Interviewer: The target is a putative bacterial ATPase, possibly just one domain of it. Its sequence is: MQSLEKTSDVYGRAFEHFIALELRAYLSYRRLRSPLSYWQSQQHQEVDFIVGDDIAIEVKSADKIHDKHLKGIRLLKQENICKKYMVISHDLIHRKEEGIDIIHWKYFLEKLWNDDLL

The starting binder is a 126-residue nanobody: DVQLVESGGGLVQAGGSLRLSCAASGFTFSDYSMYWGRQAPGKGREWVSGIYASGSSIAYASSVKGRFTISRDNAKNTLYLQMNNLKPEDTALYYCVKGDKSRLTTGGRLDDKYYWGQGTQVTVSS

Folding the sequences together gives this model.
Amino acid sequence: MQSLEKTSDVYGRAFEHFIALELRAYLSYRRLRSPLSYWQSQQHQEVDFIVGDDIAIEVKSADKIHDKHLKGIRLLKQENICKKYMVISHDLIHRKEEGIDIIHWKYFLEKLWNDDLL
Amino acid sequence: DVQLVESGGGLVQAGGSLRLSCAASGFTFSDYSMYWGRQAPGKGREWVSGIYASGSSIAYASSVKGRFTISRDNAKNTLYLQMNNLKPEDTALYYCVKGDKSRLTTGGRLDDKYYWGQGTQVTVSS
Repeated sequence: MQSLEKTSDVYGRAFEHFIALELRAYLSYRRLRSPLSYWQSQQHQEVDFIVGDDIAIEVKSADKIHDKHLKGIRLLKQENICKKYMVISHDLIHRKEEGIDIIHWKYFLEKLWNDDLL
Repeated sequence: DVQLVESGGGLVQAGGSLRLSCAASGFTFSDYSMYWGRQAPGKGREWVSGIYASGSSIAYASSVKGRFTISRDNAKNTLYLQMNNLKPEDTALYYCVKGDKSRLTTGGRLDDKYYWGQGTQVTVSS
């Protein structure tokens, strides 16, 4: 199989799908009834994953997270639907901006499977 | 007295499309979040999609991503669900559900405490 560029649209969809599969597997193995959904604003901004009414997760394939990557999850945060808001990506610098956690995808999966997120 | 009347269901082949409608009466439609739920034979009720009172915020179950579009027309007191690229797994009785005034739930199981319509049957053949 041909290698994909980390920033390509095809890679980005594959990365989202990988995260979706991990979330579904976790919910199934822990026998949690929380549904997995996604959110969209009227202006077509999106947040990829919402688990129950608890945690919103935006997935970006980028190596560095910039302000433009936060637009959708900022809009969702204004609706105050969830308790936690996070962006996961390939960015290695973990930080919190305006109540939004920005973390590396491997750290996210480690926390998830250690039952530290849900 | 609250009424929700669903229509637009039917039998369709996989890959096809249907548009569901829900005519609402007996309450101020524009004040409430609205939902589509569904129930497949022998299964529990499943949240499919929700839309805030103003239409400003929308959520979908991940299983329908990119295929279903919820909308509302507050002037006509009508809720819609456009369903494209239908799959046999979408076969279910589809319900219009009246939600809360100030809140959109984004993925919880739709509770029996909400008002549910009678439903419209969608059957997707392979």

Where is it modelled to sit?

Designer: Along the target's strand from L36 to S41, with hydrophobic I50 and I81 and acidic D53 and E79 nearby. Numbering is sequential along each chain, with no antibody scheme. All structures and outcomes here are computed predictions, not measurements.

Interviewer: Does the I58→M variant outperform the starting design at binding?

Designer: Yes, it is predicted to, and becomes the current lead. This CDR2 position makes a backbone-to-backbone hydrogen bond with target Q40 with either side chain, so the contacts don't explain the gain.

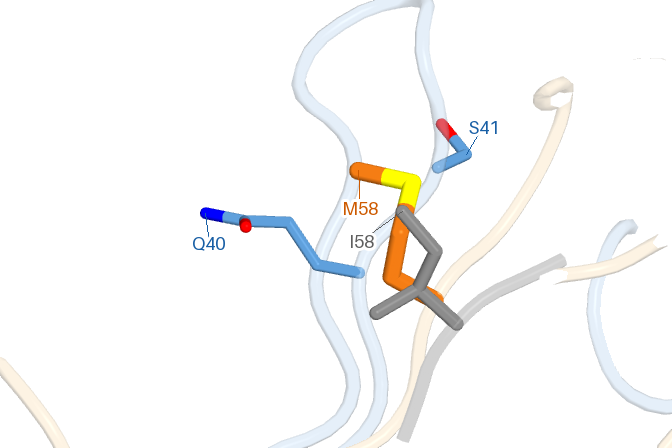
I58→M beside target Q40 and S41, with the old side chain gray, the new one orange and target residues blue. Only one of the repeated predictions is pictured each time, with dashes for its possible hydrogen bonds; the discussion ignores those that don't recur across predictions.

Interviewer: Could R103→I + R109→E give the binder a tighter hold?

Designer: No, the predicted hold is far looser, so both are dropped. These CDR3 arginines only graze target D53 and R33, respectively, and the variant has no reliable modelled placement. Losing two positive charges and adding a negative one may suit this partly acidic site poorly.

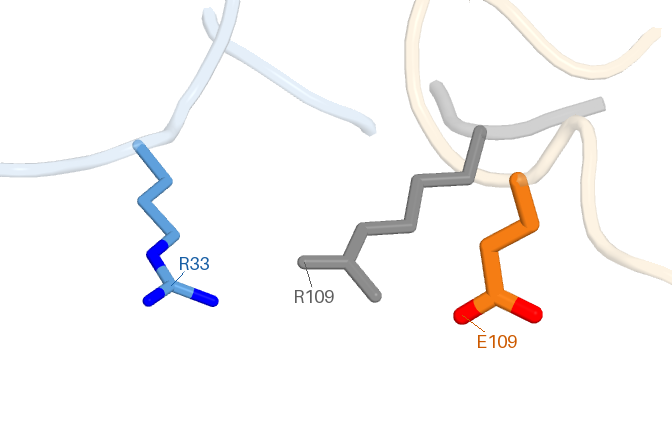
R109→E with target R33.

Interviewer: Does Y52→K + G55→S reduce the binder's hold?

Designer: No, the modelled hold becomes firmer, and both CDR2 edits are kept. Tyrosine hardly reaches target E79, whereas lysine rests against it and forms a salt bridge. Position 55 just brushes target Q42 either way. The charge pairing is a plausible cause, though the edits aren't separated.

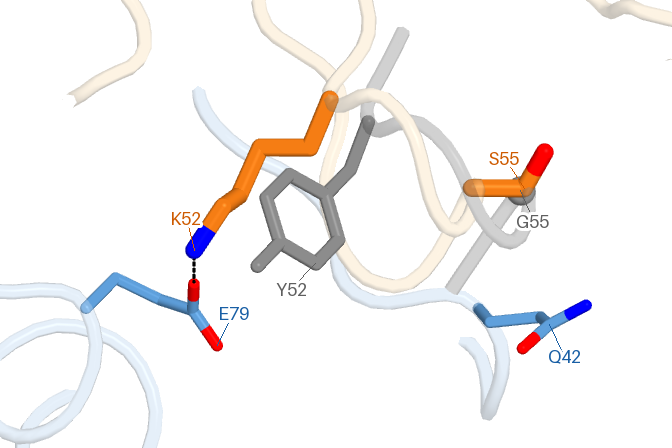
Y52→K + G55→S with target Q42 and E79.

Interviewer: What happens to binding with L104→W + R109→L, in CDR3?

Designer: Predicted binding improves, and both carry forward. Leucine at 104 only skims target I81. Tryptophan, with its broad ring and NH donor, lies against target W39, E79 and I81 and hydrogen-bonds to E79. Binder S57 also gains a bond to E79. Position 109 has no consistent contact before or after, but neither edit can take sole credit.

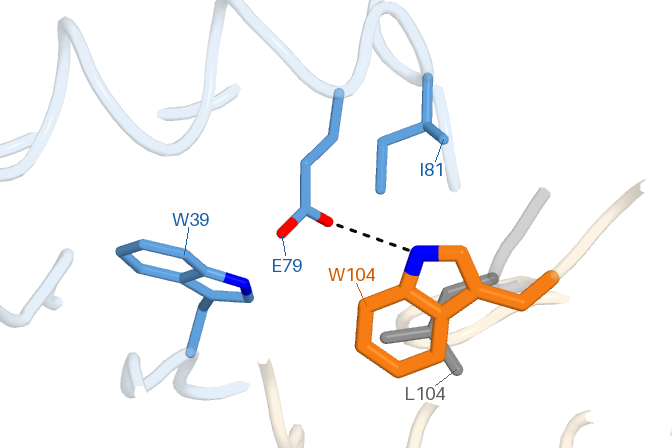
L104→W with target W39, E79 and I81.

Interviewer: Does T106→K weaken binding?

Designer: Yes, greatly, in the prediction, so the current lead stands. This CDR3 threonine touches target I50 and hydrogen-bonds to D53. Lysine loses that side-chain bond, keeps the backbone bonds to target S37 and D53, and reaches W39, I50, L76 and I81, with a salt bridge to E79. Binder W104 stops packing against E79. Burying a charge among hydrophobic residues may cost more than the bridge repays.

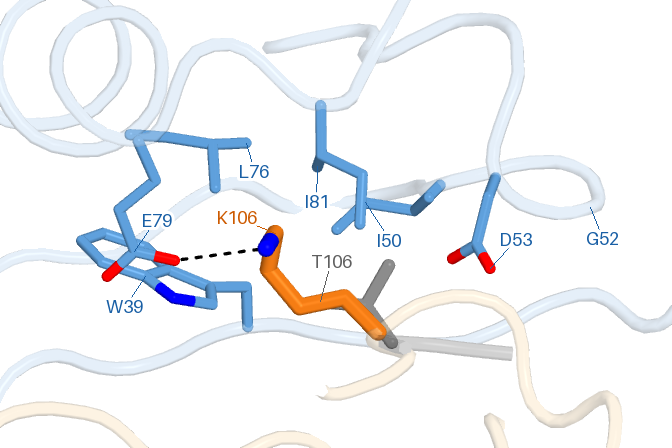
T106→K with target W39, I50, D53, L76, E79 and I81.

Interviewer: Does the T106→P variant outperform the current lead?

Designer: Yes, it is predicted to bind better and takes over. Proline gives up the bonds to target D53, keeps the backbone bond to S37 and nestles against I81 as well as I50. Binder L109 now meets target G52, although binder W104 loses its packing with target W39 and E79, and binder T105 its bond to D53. A compact, nonpolar ring probably suits this patch and may steady the loop.

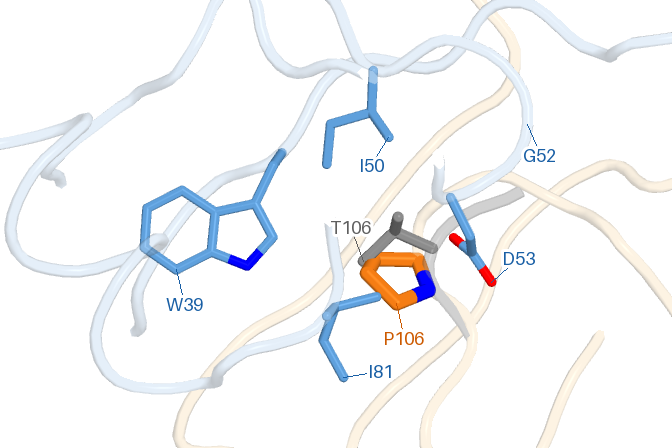
T106→P with target W39, I50, G52, D53 and I81.

Interviewer: Could S55→G + W104→F tighten the hold?

Designer: No, a far looser hold is expected, and neither stays. Phenylalanine lacks tryptophan's NH, so it loses the hydrogen bond to target E79, and it only grazes I81. Binder P106 loses its bond to target S37, and binder L109 leaves target P35 and G52, though binder K52 gains packing against E79. Position 55 still just brushes target Q42, so I suspect the ring swap, which isn't isolated here.

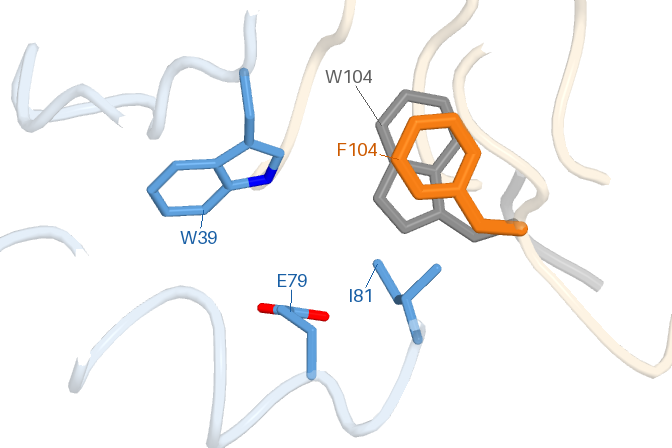
W104→F with target W39, E79 and I81.

Interviewer: Does T105→S reduce how well the binder holds on?

Designer: No, the computed hold is firmer, and serine joins the current lead. Threonine at this CDR3 position now scarcely contacts target D53, while serine hydrogen-bonds to it. Without the methyl group, the hydroxyl may turn toward the carboxylate more easily beside the new proline.

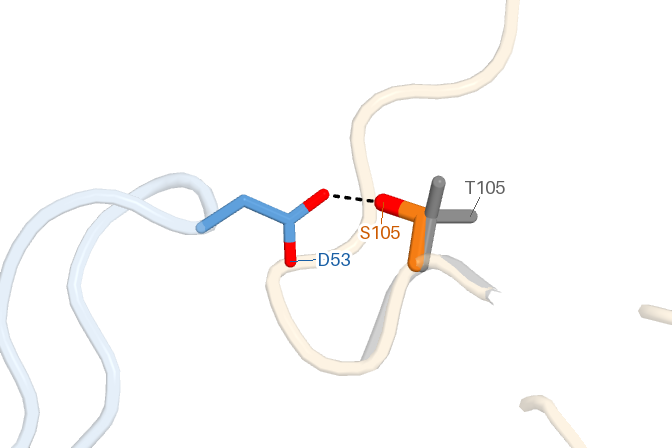
T105→S with target D53.

Interviewer: What happens when the binder carries S57→Y + M58→G, in CDR2?

Designer: Predicted binding deteriorates sharply, so the pair is discarded. Serine hydrogen-bonds to target W39 and E79; tyrosine leans on W39, S41 and E79 but makes neither bond. Glycine keeps the backbone bond to target Q40. New contacts from binder K52, S55 and W104 don't compensate. The lost bonds, a more flexible backbone or both could be responsible.

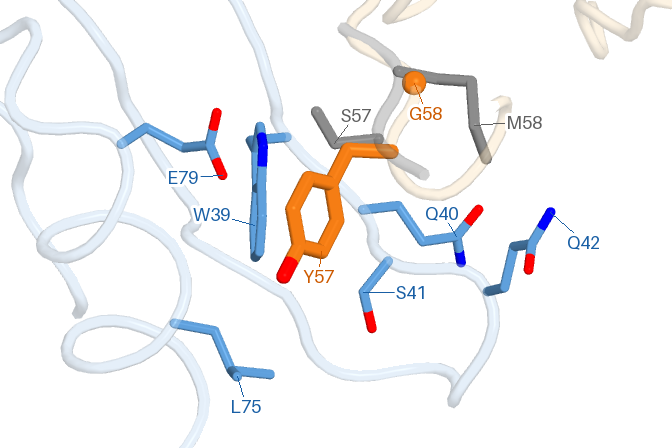
S57→Y + M58→G with target W39, Q40, S41 and E79.

Interviewer: Does S57→K + G108→E weaken binding?

Designer: Yes, it is predicted to be far weaker, and the current lead is unchanged. The edits remove the serine that bonds to target W39 and E79 and put an acid in CDR3, where glycine lightly touches target P35, S37 and D53. Repulsion from D53 is conceivable, but the variant can't be placed confidently enough to read its contacts.

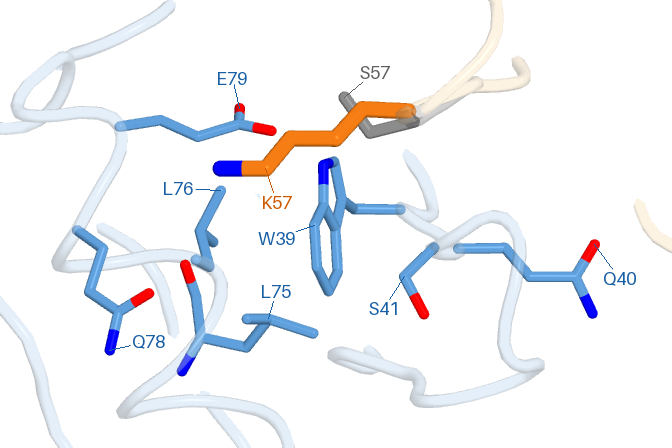
S57→K laid onto the earlier design's pose, with target W39, Q40, S41 and E79.

Interviewer: Does the P106→E variant outperform the current lead?

Designer: No, it underperforms in the prediction, so proline stays. Glutamate still touches target I50 and I81, adding L76 and a backbone bond to D53, but its charge lies close to target E79. Binder W104 also loses contact with I81. As with lysine, a charge seems ill suited to this hydrophobic patch.

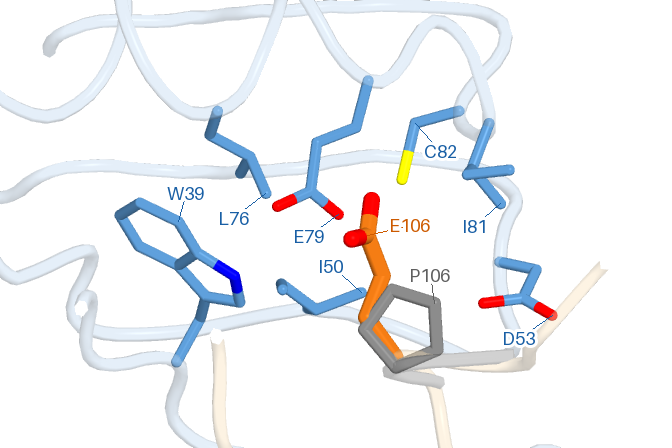
P106→E with target I50, D53, L76, E79 and I81.

Interviewer: Could S57→K alone give a tighter hold?

Designer: No, the modelled hold is far looser even without the edit at 108, and serine remains. Lysine lies along target W39 and S41 but loses the hydrogen bonds to W39 and E79, and forms no salt bridge. Binder W104 shifts its packing from target I81 to W39, and binder G107 gains a backbone bond to target G52. The position appears to need a short hydroxyl more than a complementary charge.

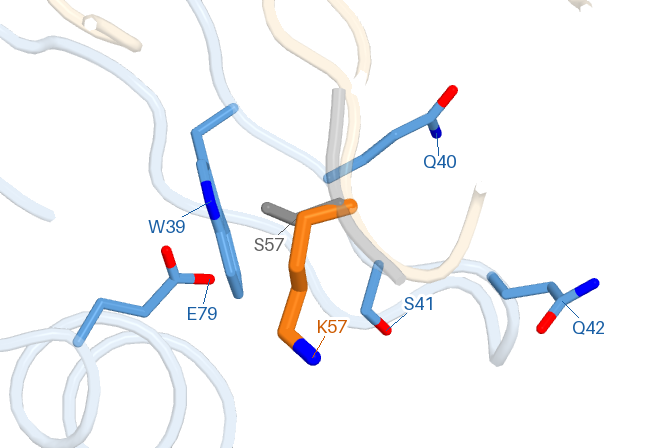
S57→K with target W39, S41 and E79.

Interviewer: Does S56→N + A59→F, in CDR2, reduce the hold?

Designer: Yes, the predicted hold is much reduced, and both are dropped. Position 56 keeps its backbone bond to target Q42. Alanine only skims target Y38 and W39, while phenylalanine presses into W39, I50, L76 and I81. Meanwhile binder W104 loses its bond to target E79, and binder P106 its contacts with target S37 and I50. The ring may compete with CDR3 for space, though its effect isn't isolated.

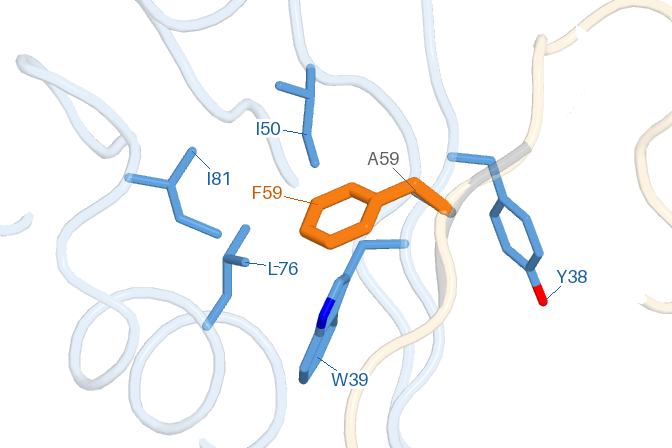
A59→F with target Y38, W39, I50, L76 and I81.

Interviewer: What happens to binding with G107→V?

Designer: It is expected to deteriorate badly, so glycine stays. This CDR3 glycine bonds to target D53 through its backbone. Valine replaces that bond with packing against target I50, G52 and D53. Binder S57 and S105 lose their bonds to target W39 and D53, respectively, and binder W104 leaves target I81. A branched side chain probably distorts a closely fitted turn.

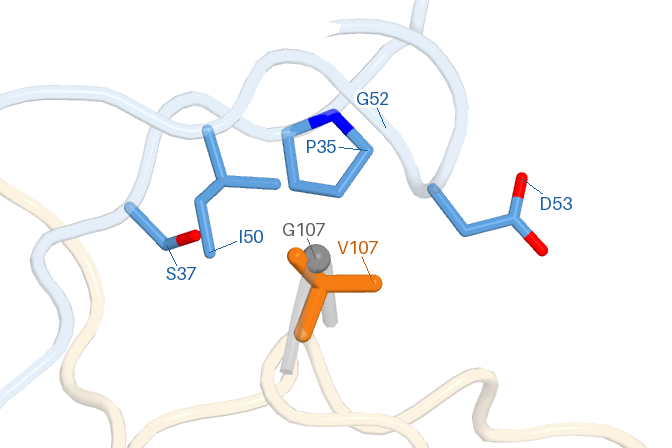
G107→V with target I50, G52 and D53.

Interviewer: Does S55→T weaken binding?

Designer: No, predicted binding looks about the same, and the current lead keeps serine. Both residues only brush target Q42, so the extra methyl seems to matter little, although binder W104 loses its contact with target I81.

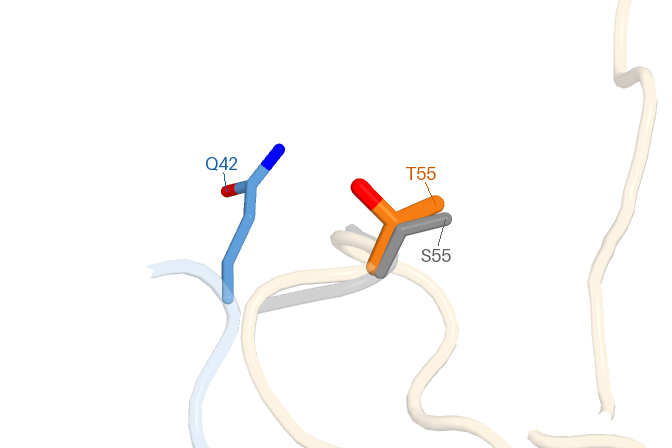
S55→T with target Q42.

Interviewer: Does the W104→R variant outperform the current lead?

Designer: No, it is predicted to underperform by a wide margin and is set aside. Tryptophan bonds to target E79 and rests on I81; arginine merely grazes I81 and doesn't pair with E79. Binder S57, S105 and P106 also lose their respective bonds to target E79, D53 and S37. The rigid ring may help position the surrounding interface.

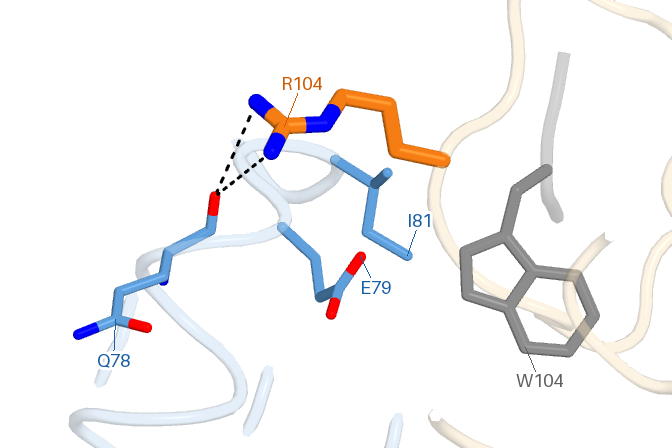
W104→R with target Q78, E79 and I81.

Interviewer: Could L109→P give a tighter hold?

Designer: No, the computed hold is looser, so leucine stays. In the current lead it spans target P35, G52 and D53, whereas proline reaches only P35. Shorter reach or a constrained backbone could explain the loss.

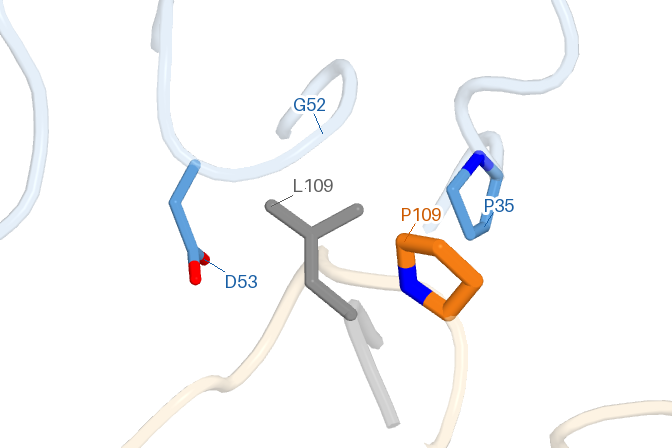
L109→P with target P35, G52 and D53.

Interviewer: Does L109→A reduce the hold?

Designer: Yes, the predicted hold is reduced, and the edit is dropped. Alanine gives up leucine's packing and hardly reaches target D53, though binder K52 gains packing against target E79. Together with proline, this suggests that side-chain reach matters here.

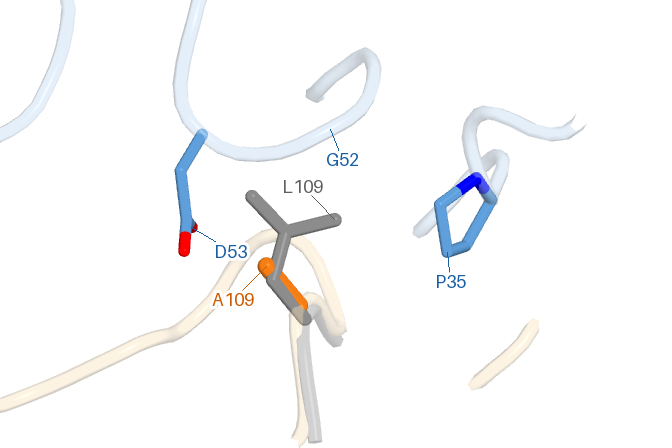
L109→A with target P35, G52 and D53.

Interviewer: Which design comes out best overall?

Designer: The one carrying Y52→K + G55→S + I58→M + L104→W + T105→S + T106→P + R109→L. It is predicted to bind far better than the start, with a confidently modelled interface. Its sequence is: DVQLVESGGGLVQAGGSLRLSCAASGFTFSDYSMYWGRQAPGKGREWVSGIKASSSSMAYASSVKGRFTISRDNAKNTLYLQMNNLKPEDTALYYCVKGDKSRWSPGGLLDDKYYWGQGTQVTVSS

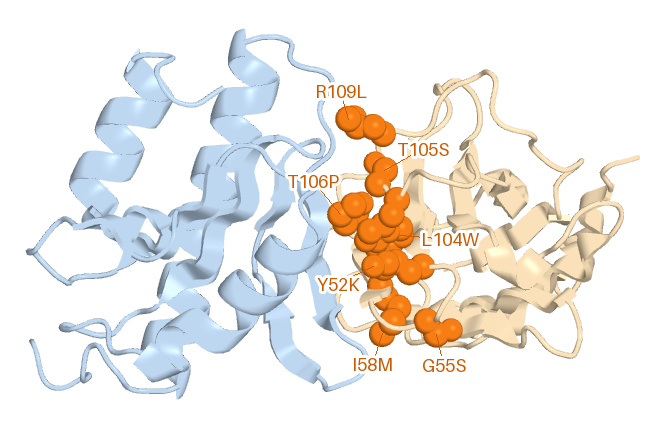
The whole final complex, with the target pale blue, the binder pale orange and side chains that differ from the start as orange spheres.

Interviewer: What does this target want from a binder?

Designer: The predictions favor backbone pairing from binder S56, M58, Y60 and S62 to target Q42, Q40, Y38 and L36, supported by the binder's framework W47 and K65. Methionine beats isoleucine at 58 for unclear reasons. Around target E79, they favor a lysine at binder position 52, a small hydroxyl at 57 and tryptophan's hydrogen-bonding ring at 104.

Further along CDR3, they favor serine at 105 and glycine at 107 for bonding to target D53, a compact proline at 106 against target I50 and I81, and a leucine at 109 long enough to cover target P35 and G52. They disfavor either charge at 106, bulk at 57 or 107 and possibly 59, and shorter side chains at 109. Extra contacts are no guarantee of better predicted binding, especially when they bury a charge or displace neighboring hydrogen bonds.